# Editing a nanobody against an ESAT-6-like protein

The target is an ESAT-6-like protein from Chloroflexota, possibly a single domain of it.

Target sequence: MGAPKIQADYDSLDQIAANFSKESDQTKQLLQRVKSCVDQLRNGGWIGKGAESFYKEMEEVVNPAMQRMMSALAEASSATKRVAEALRKAEEEGCALFS

Starting nanobody (VHH): QVQLQESGGGLVAAGGSLRLSCAASGNNLEYFNVGWYRQAPGKERELVASITFLDDTLYADSVKGRFTISRDNAKNTVYLAMASLKPEDTAVYYCAAGFLSSSRKTLANPKAWEYWGQGTQVTVSS

Predicted complex (target, then binder):
């Protein structure tokens, strides 16, 4: 049975940062597939008031909101990496005090 | 927040080529719509080309077939390759980025874009 791990160690923070980046990339890939589906609907002749409202909602509301979310996930990844690096530097400074 | 820096402008003879770069810092351009605008003296700023975050491109009629917009996410940079340059292409070229509708009307509206670079001068001599 091993010793308890430090809750916010930098290896764990590096993994959390990677997960944020991965989720941002996966979201973009999902939107690319959704765009393909929407294009097929347009090209297949789905028309009328409901269709126009759906296309407008996708372009004007959904896509900009998803851009903001993907950017926020990428920013969270970067912030988490900076925290991990700050913790590494603090540990190095502590070790240097005892050498 | 994102900061944009254009480069690659200069003086070139008619028929020549240039490649403009828009390098970003502070945020990842991958998730932004990005546009190149230009403004000649005494004229309004006009959209030249845009690339959406899903990589759809749009070009002004006056530059179709001569200019190419592209994105390099690894370098956090968007490019405008300009070929067959004409004296009428002389302007300050601006990079813009934002989270906005990808409709032609919105992309062509300068007020819809959140972030702007300082501009780079392109001068095409006859």
């Amino acid at each position: 049975m091993g010793a308890p791990k430090i809750q916010a160690d930098y290896d764990s923070l590096d993994q959390i940062a990677a997960n944020f980046s991965k989720e941002s990339d996966q979201t973009k890939q999902l939107l690319q597939r959704v765009k393909s589906c929407v294009d097929q609907l347009r090209n297949g002749g789905w028309i009328g008031k409901g269709a126009e409202s759906f296309y407008k909602e996708m372009e004007e509301v959904v896509n900009p909101a998803m851009q903001r979310m993907m950017s926020a996930l990428a920013e969270a990844s970067s912030a988490t990496k900076r925290v991990a690096e700050a913790l590494r530097k603090a540990e190095e400074e502590g070790c240097a005090l005892f050498s | 927040q994102v900061q944009l820096q254009e480069s690659g402008g200069g003086l070139v003879a008619a028929g020549g080529s240039l490649r403009l770069s828009c390098a970003a810092s502070g945020n990842n351009l991958e998730y932004f719509n990005v546009g190149w605008y230009r403004q000649a003296p005494g004229k309004e700023r006009e959209l030249v080309a845009s690339i959406t975050f899903l990589d759809d491109t749009l070009y002004a009629d006056s530059v179709k077939g001569r200019f190419t917009i592209s994105r390099d996410n690894a370098k956090n940079t968007v490019y405008l390759a300009m070929a067959s340059l004409k004296p009428e292409d002389t302007a300050v070229y601006y990079c813009a980025a934002g989270f906005l509708s990808s409709s032609r009307k919105t992309l062509a509206n300068p007020k819809a874009w959140e972030y702007w670079g300082q501009g780079t001068q392109v001068t095409v001599s006859s």

All structures here are modelled, and each outcome comes from comparing predicted interfaces, with nothing measured. Residues are numbered sequentially along each chain, without an antibody numbering scheme.

The starting design sits on a helical face of the target. In CDR1, Asn27 and Asn33 hydrogen-bond to target Ser71 and Gln67 respectively, Glu30 forms a salt bridge with target Lys28, and Tyr31 lies against target Lys28 and Met70. In CDR2, Phe53 and Leu54 cover target Leu31, while Asp56 pairs with target Lys35. CDR3 lays Phe99 across target Gln67, Arg68 and Ser71. Each round edits the template, meaning the best design so far.

## Round 1: N27D+G98V+F99L

Binder Asn27 hydrogen-bonds to target Ser71, Gly98 grazes target Gln67, and Phe99 rests on target Gln67, Arg68 and Ser71. Replacing all three is predicted to destabilize the complex greatly, and the model finds no reliable placement for the variant. Losing the flat ring or crowding the glycine site could be responsible, but the edits cannot be separated.

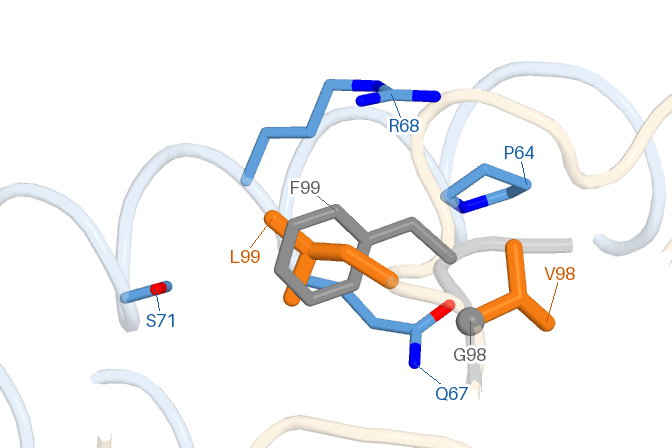
F99L and G98V are laid onto the earlier pose near target Pro64, Gln67, Arg68 and Ser71, with old side chains gray, new ones orange and target residues blue. Throughout, dashed lines are the polar contacts of just the one model drawn; the text goes by what most predictions agree on, which may be fewer bonds.

## Round 2: N27F+F53L+L100F

Binder Asn27 bonds to target Ser71, Phe53 covers target Leu31, Asn63, Gln67 and Met70, and Leu100 brushes target Pro64 and Gln67. The variant is predicted to bind worse, and its pose is uncertain. Leucine may fill the hydrophobic patch under Phe53 less well, though either new phenylalanine could also contribute.

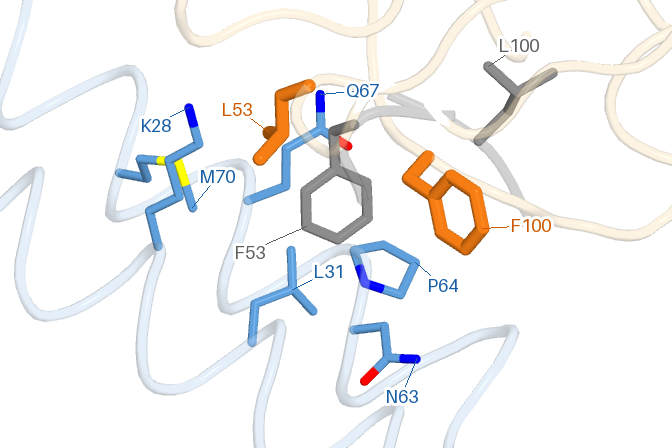
F53L and L100F are shown with target Lys28, Leu31, Asn63, Pro64, Gln67 and Met70.

## Round 3: Y31F

Binder Tyr31 hydrogen-bonds to target Ser24 and Asp25 and leans on target Ser24, Lys28, Met70 and Ala74. Without its hydroxyl, the design is less likely to bind, by the model. Phe31 keeps a backbone hydrogen bond with target Gln67 and touches target Met70, Ser71 and Ala74. The links to target Ser24 and Asp25 disappear, and binder Glu30, Phe53 and Leu54 lose some packing, which suggests that the hydroxyl helps seat the loops in this template.

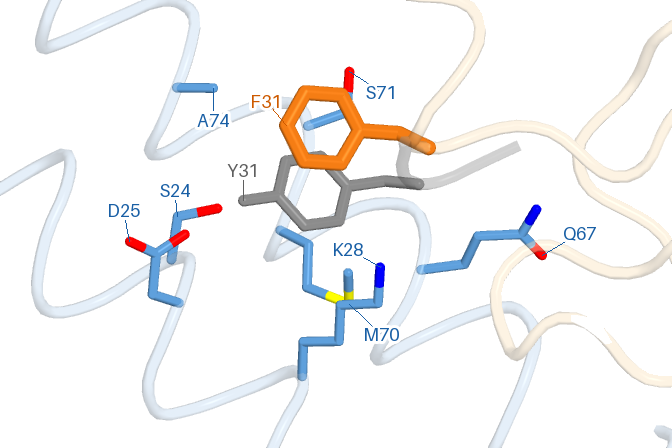
Y31F is shown among target Ser24, Asp25, Lys28, Gln67, Met70, Ser71 and Ala74.

## Round 4: S102Y

Binder Ser102, in CDR3, makes only glancing contact with target Glu59. Tyrosine here is predicted to destabilize the complex. No dependable pose emerges, so it is only a guess that the ring is too bulky for this spot.

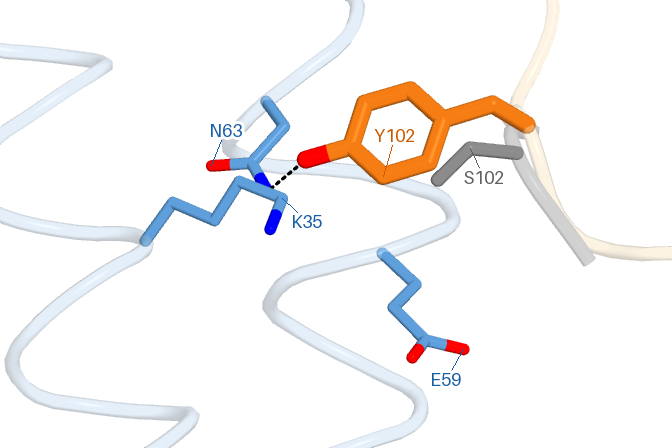
S102Y appears beside target Lys35, Glu59 and Asn63.

## Round 5: E114W

Binder Glu114, late in CDR3, has no consistent contact with the target. The tryptophan variant is predicted to bind far worse and cannot be placed with confidence. The contacts do not explain this, although the lost charge or an altered loop shape might.

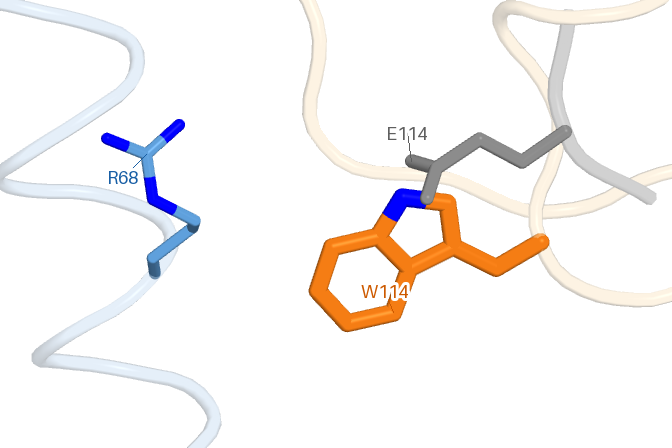
E114W is drawn with target Arg68.

## Round 6: N33G+F99W+S101N

Binder Asn33 hydrogen-bonds to target Gln67, Phe99 lies over target Gln67, Arg68 and Ser71, and Ser101 meets target Glu60. By the model, the edited design is much less likely to bind, and it has no settled pose. The removed amide and the enlarged ring are both plausible causes, but no edit is tested alone.

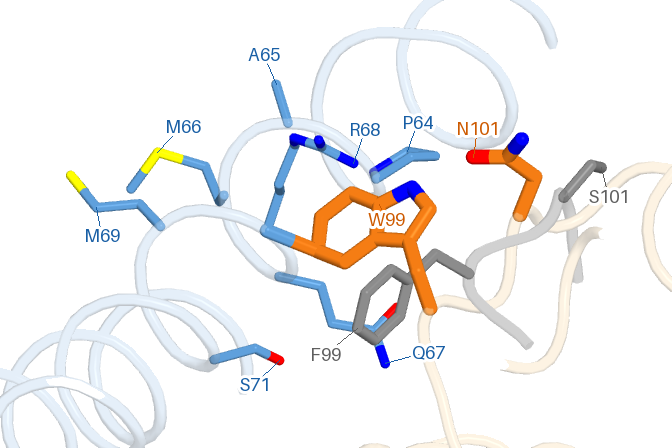
F99W and S101N are shown along target Pro64 through Met69 and Ser71.

## Round 7: F99H

The template is still the starting design, with binder Phe99 against target Gln67, Arg68 and Ser71. Histidine is predicted to stabilize the complex, and F99H enters the template.

His99 keeps that packing and adds a hydrogen bond to target Ser71, so a compact polar ring probably suits this polar surface. Binder Leu100 and Ser101 gain hydrogen bonds with target Gln67 and Glu59 respectively. In exchange, Asn27 loses its bond to target Ser71, and Tyr31 its backbone bond with target Gln67.

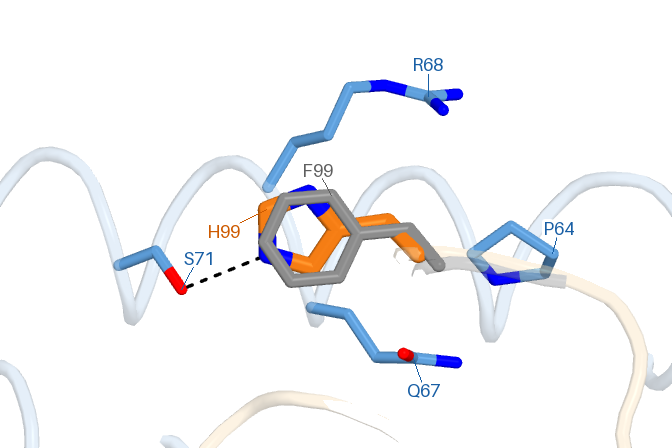
F99H is shown against target Pro64, Gln67, Arg68 and Ser71.

## Round 8: H99Y

Binder His99 covers target Gln67 and Arg68 and hydrogen-bonds to target Ser71. With tyrosine, the design is predicted to bind much worse, and no trustworthy pose remains. Tyrosine can also form hydrogen bonds, so its greater length is the likelier problem at a site that accepts histidine and phenylalanine.

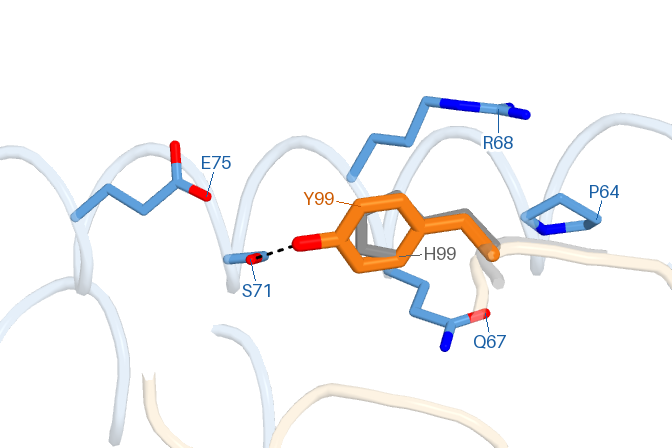
H99Y is drawn with target Pro64, Gln67, Arg68, Ser71 and Glu75.

## Round 9: N28T+H99F

Binder Asn28 skims target Ser71 and Ala74, while His99 sits on target Gln67, Arg68 and Ser71. The pair of edits is predicted to stabilize the complex and is carried forward.

Thr28 only brushes target Ala74, and Phe99 packs as it originally did. Binder Asn27 now bonds to both the side chain and backbone of target Ser71, and Tyr31 regains its backbone bond with target Gln67, while CDR3 loses bonds to target Glu59 and Gln67. The template now differs from the start by N28T alone, so its advantage over the start belongs to threonine, perhaps through the shape of CDR1.

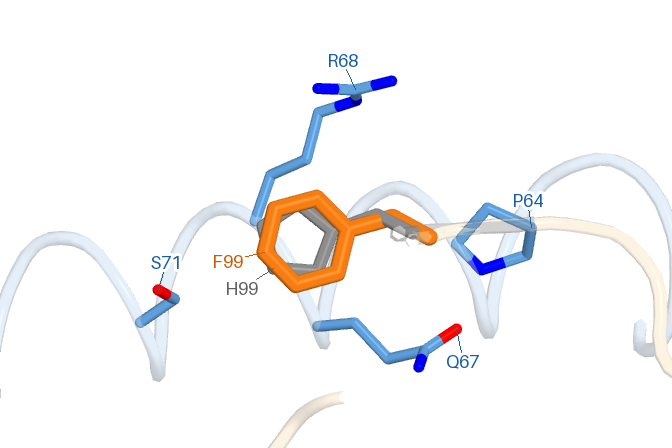
H99F appears beside target Pro64, Gln67, Arg68 and Ser71.

## Round 10: N27H+L100V

Binder Asn27 hydrogen-bonds to target Ser71, and Leu100 lightly touches target Pro64 and Gln67. The variant is less likely to bind, by the model. His27 preserves the hydrogen bonds and adds packing against target Ser71 and Glu75, while Val100 stays as peripheral as leucine. These contacts do not account for the decline.

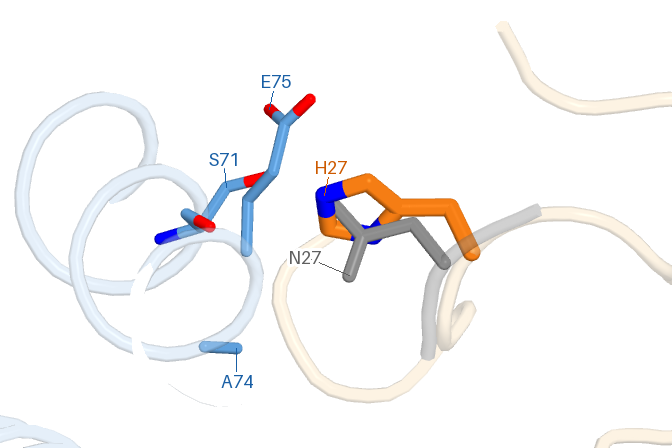
N27H is shown with target Ser71, Ala74 and Glu75.

## Round 11: Y31F+L54F+K105E

Binder Tyr31 bonds to target Asp25 and lies against target Ser24, Lys28, Met70, Ser71 and Ala74. Binder Leu54 touches target Leu31, Gln32 and Lys35, and Lys105 has no lasting contact. The combination is predicted to bind better and becomes the template.

Phe31 retains target Met70, Ser71 and the backbone bond with Gln67. Phe54 spans target Leu31, Lys35 and Asn63, while Glu105 finds no steady partner. Binder Glu30 also no longer sits close to the like-charged target Asp25. Better hydrophobic cover and less repulsion may both help, but this round singles out no edit.

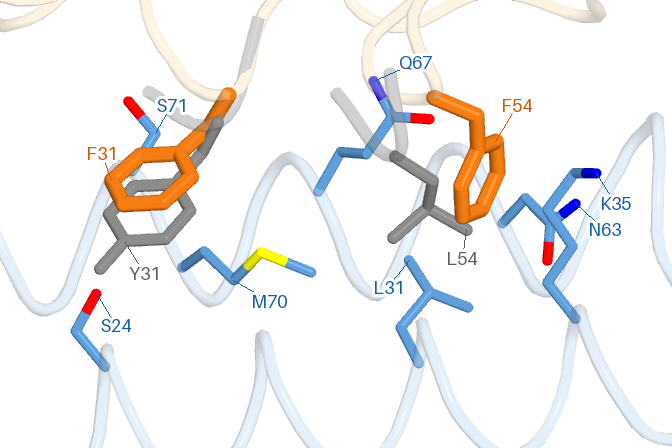
Y31F and L54F are drawn with target Ser24, Leu31, Lys35, Asn63, Gln67, Met70 and Ser71.

## Round 12: N27Y+F53R+S101Y

Binder Asn27 bonds to target Ser71, Phe53 covers target Lys28, Leu31, Gln67 and Met70, and Ser101 rests on target Glu60. These edits are predicted to destabilize the complex severely, leaving the pose unresolved. Placing a charged arginine on the hydrophobic patch is a likely cost, though the bulky tyrosines may share the blame.

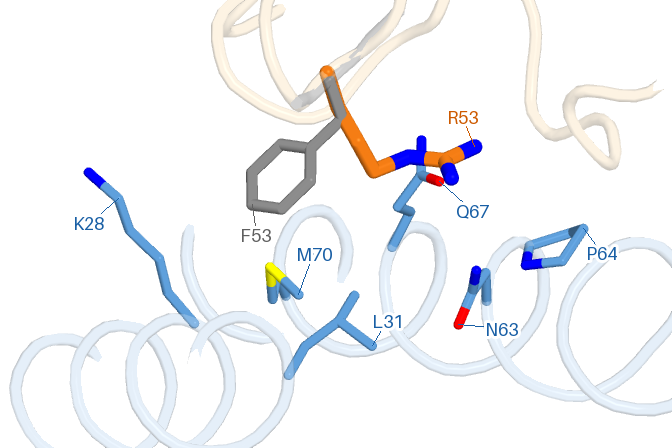
F53R is laid onto the earlier pose among target Lys28, Leu31, Asn63, Pro64, Gln67 and Met70.

## Round 13: F31Y

Binder Phe31 touches target Met70 and Ser71 and has a backbone bond with target Gln67. With the hydroxyl restored, the design is predicted to bind about equally well, and the template keeps Phe31.

Tyr31 adds a hydrogen bond to target Ser24 and packing against target Lys28. Set beside round 3, this suggests that the hydroxyl's value depends on the surrounding design. It also points to L54F, K105E or both as the source of the gain in round 11.

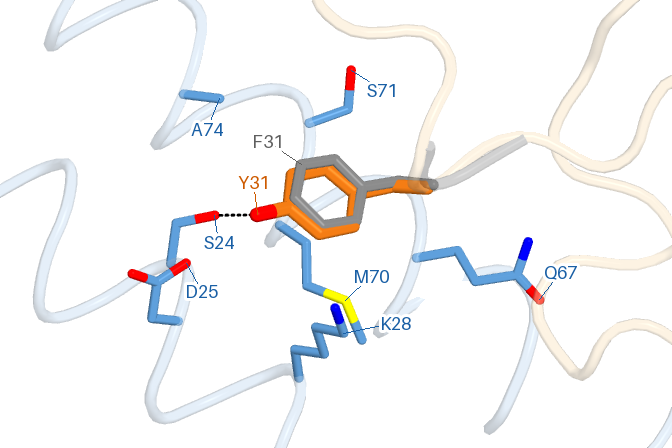
F31Y appears among target Ser24, Asp25, Lys28, Gln67, Met70, Ser71 and Ala74.

## Round 14: F54Q

Binder Phe54 lies across target Leu31, Lys35 and Asn63. With glutamine, the model finds the design far less likely to bind. Gln54 reaches only target Lys35, and a backbone bond with target Glu59 shifts from binder Ser103 to Ser102. Both leucine and phenylalanine cover target Leu31 from this position, so losing that hydrophobic contact is the probable cause.

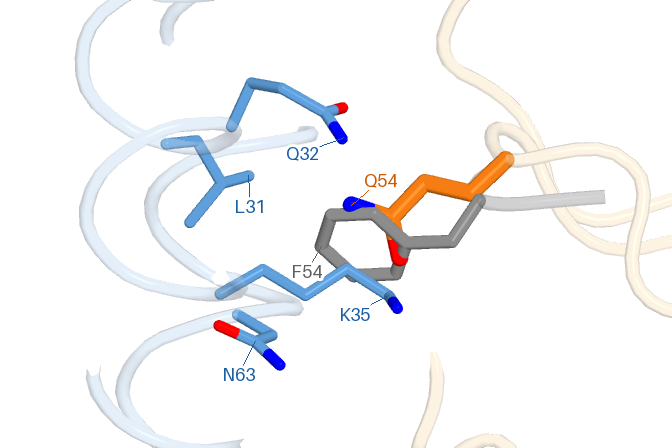
F54Q is shown with target Leu31, Gln32, Lys35 and Asn63.

## Round 15: F31W+E114W

Binder Phe31 rests on target Met70 and Ser71, and in this template Glu114 forms a salt bridge with target Arg68. The variant is predicted to bind far worse. Trp31 extends its packing to target Lys28 and Ala74, while Trp114 lies against target Arg68 without pairing with its charge. E114W is the stronger suspect given round 5, though F31W is not tested alone.

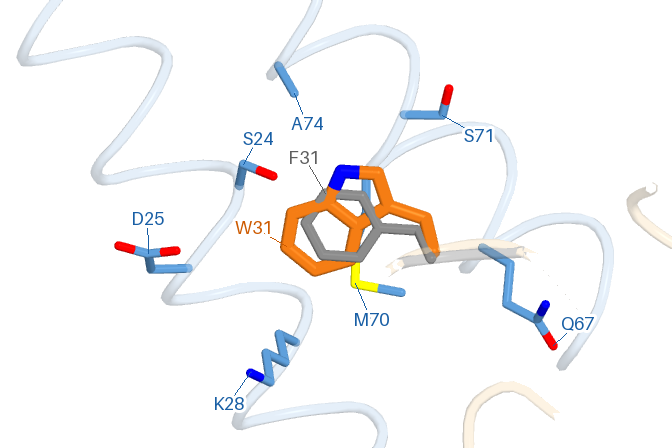
F31W is drawn among target Ser24, Asp25, Lys28, Gln67, Met70, Ser71 and Ala74.

## Round 16: F31T+S101Y+S103H

Binder Phe31 contacts target Met70 and Ser71, Ser101 meets target Glu60, and Ser103 has a backbone bond with target Glu59. Together the edits are predicted to destabilize the complex greatly.

Thr31 keeps the old contacts and adds a hydrogen bond to target Ser71. Tyr101 merely grazes target Lys35, and His103 takes over the contact with target Glu60. The bonds from binder positions 102 and 103 to target Glu59 vanish, as does the salt bridge from Glu30 to target Lys28. These polar losses may explain the result.

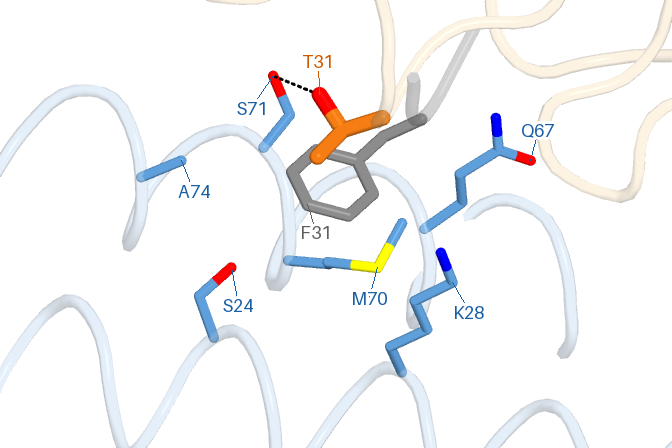
F31T is shown with target Ser24, Lys28, Gln67, Met70, Ser71 and Ala74.

## Round 17: S102K

Binder Ser102 hydrogen-bonds to target Glu59. With lysine, the design is predicted to bind worse, so the template stands. Despite its opposite charge, Lys102 hardly contacts target Glu59, and binder Ser101 and Ser103 lose their holds on target Glu60 and Glu59. As with tyrosine in round 4, a large side chain seems to fit this stretch poorly.

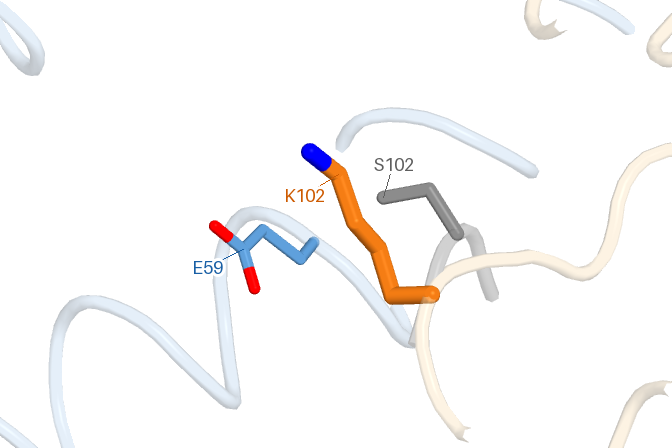
S102K appears beside target Glu59.

## The final design

The best design is the template from round 11, carrying N28T+Y31F+L54F+K105E. It is predicted to bind far better than the start, and its interface is modelled with confidence.

Final sequence: QVQLQESGGGLVAAGGSLRLSCAASGNTLEFFNVGWYRQAPGKERELVASITFFDDTLYADSVKGRFTISRDNAKNTVYLAMASLKPEDTAVYYCAAGFLSSSRETLANPKAWEYWGQGTQVTVSS

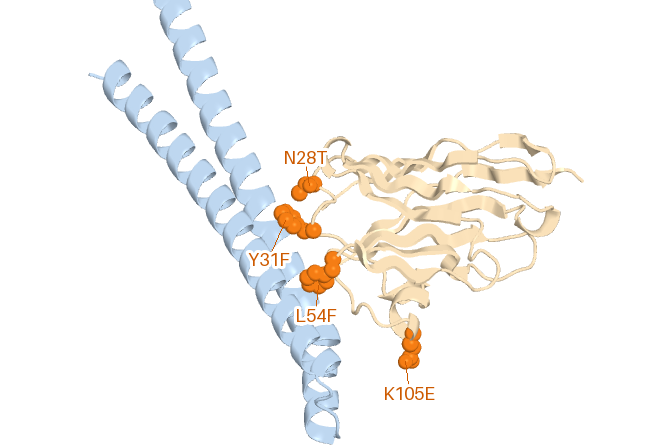
The whole final complex shows the target in pale blue and the binder in pale orange, with side chains that differ from the start as orange spheres.

## What this target wants from a binder

The predictions favor hydrophobic cover over target Leu31 and Met70, supplied by binder Phe53, Phe54 and an aromatic residue at 31, where phenylalanine and tyrosine do about equally well in the final design. At binder position 99 they favor a compact ring, phenylalanine or histidine, across target Gln67, Arg68 and Ser71. Threonine is preferred to asparagine at binder position 28, apparently for an indirect reason.

Around this core, the favored design keeps short polar side chains: Asn27 and Asn33 for target Ser71 and Gln67, and serines at 101 to 103 for target Glu59 and Glu60. Binder Glu30 and Glu114 pair with target Lys28 and Arg68.

Single edits argue against glutamine at binder position 54, tyrosine at 99, large residues at 102 and tryptophan at 114. The case against replacing binder Asn27, Asn33, Phe53 or Ser101 is less certain, because it rests on combined edits.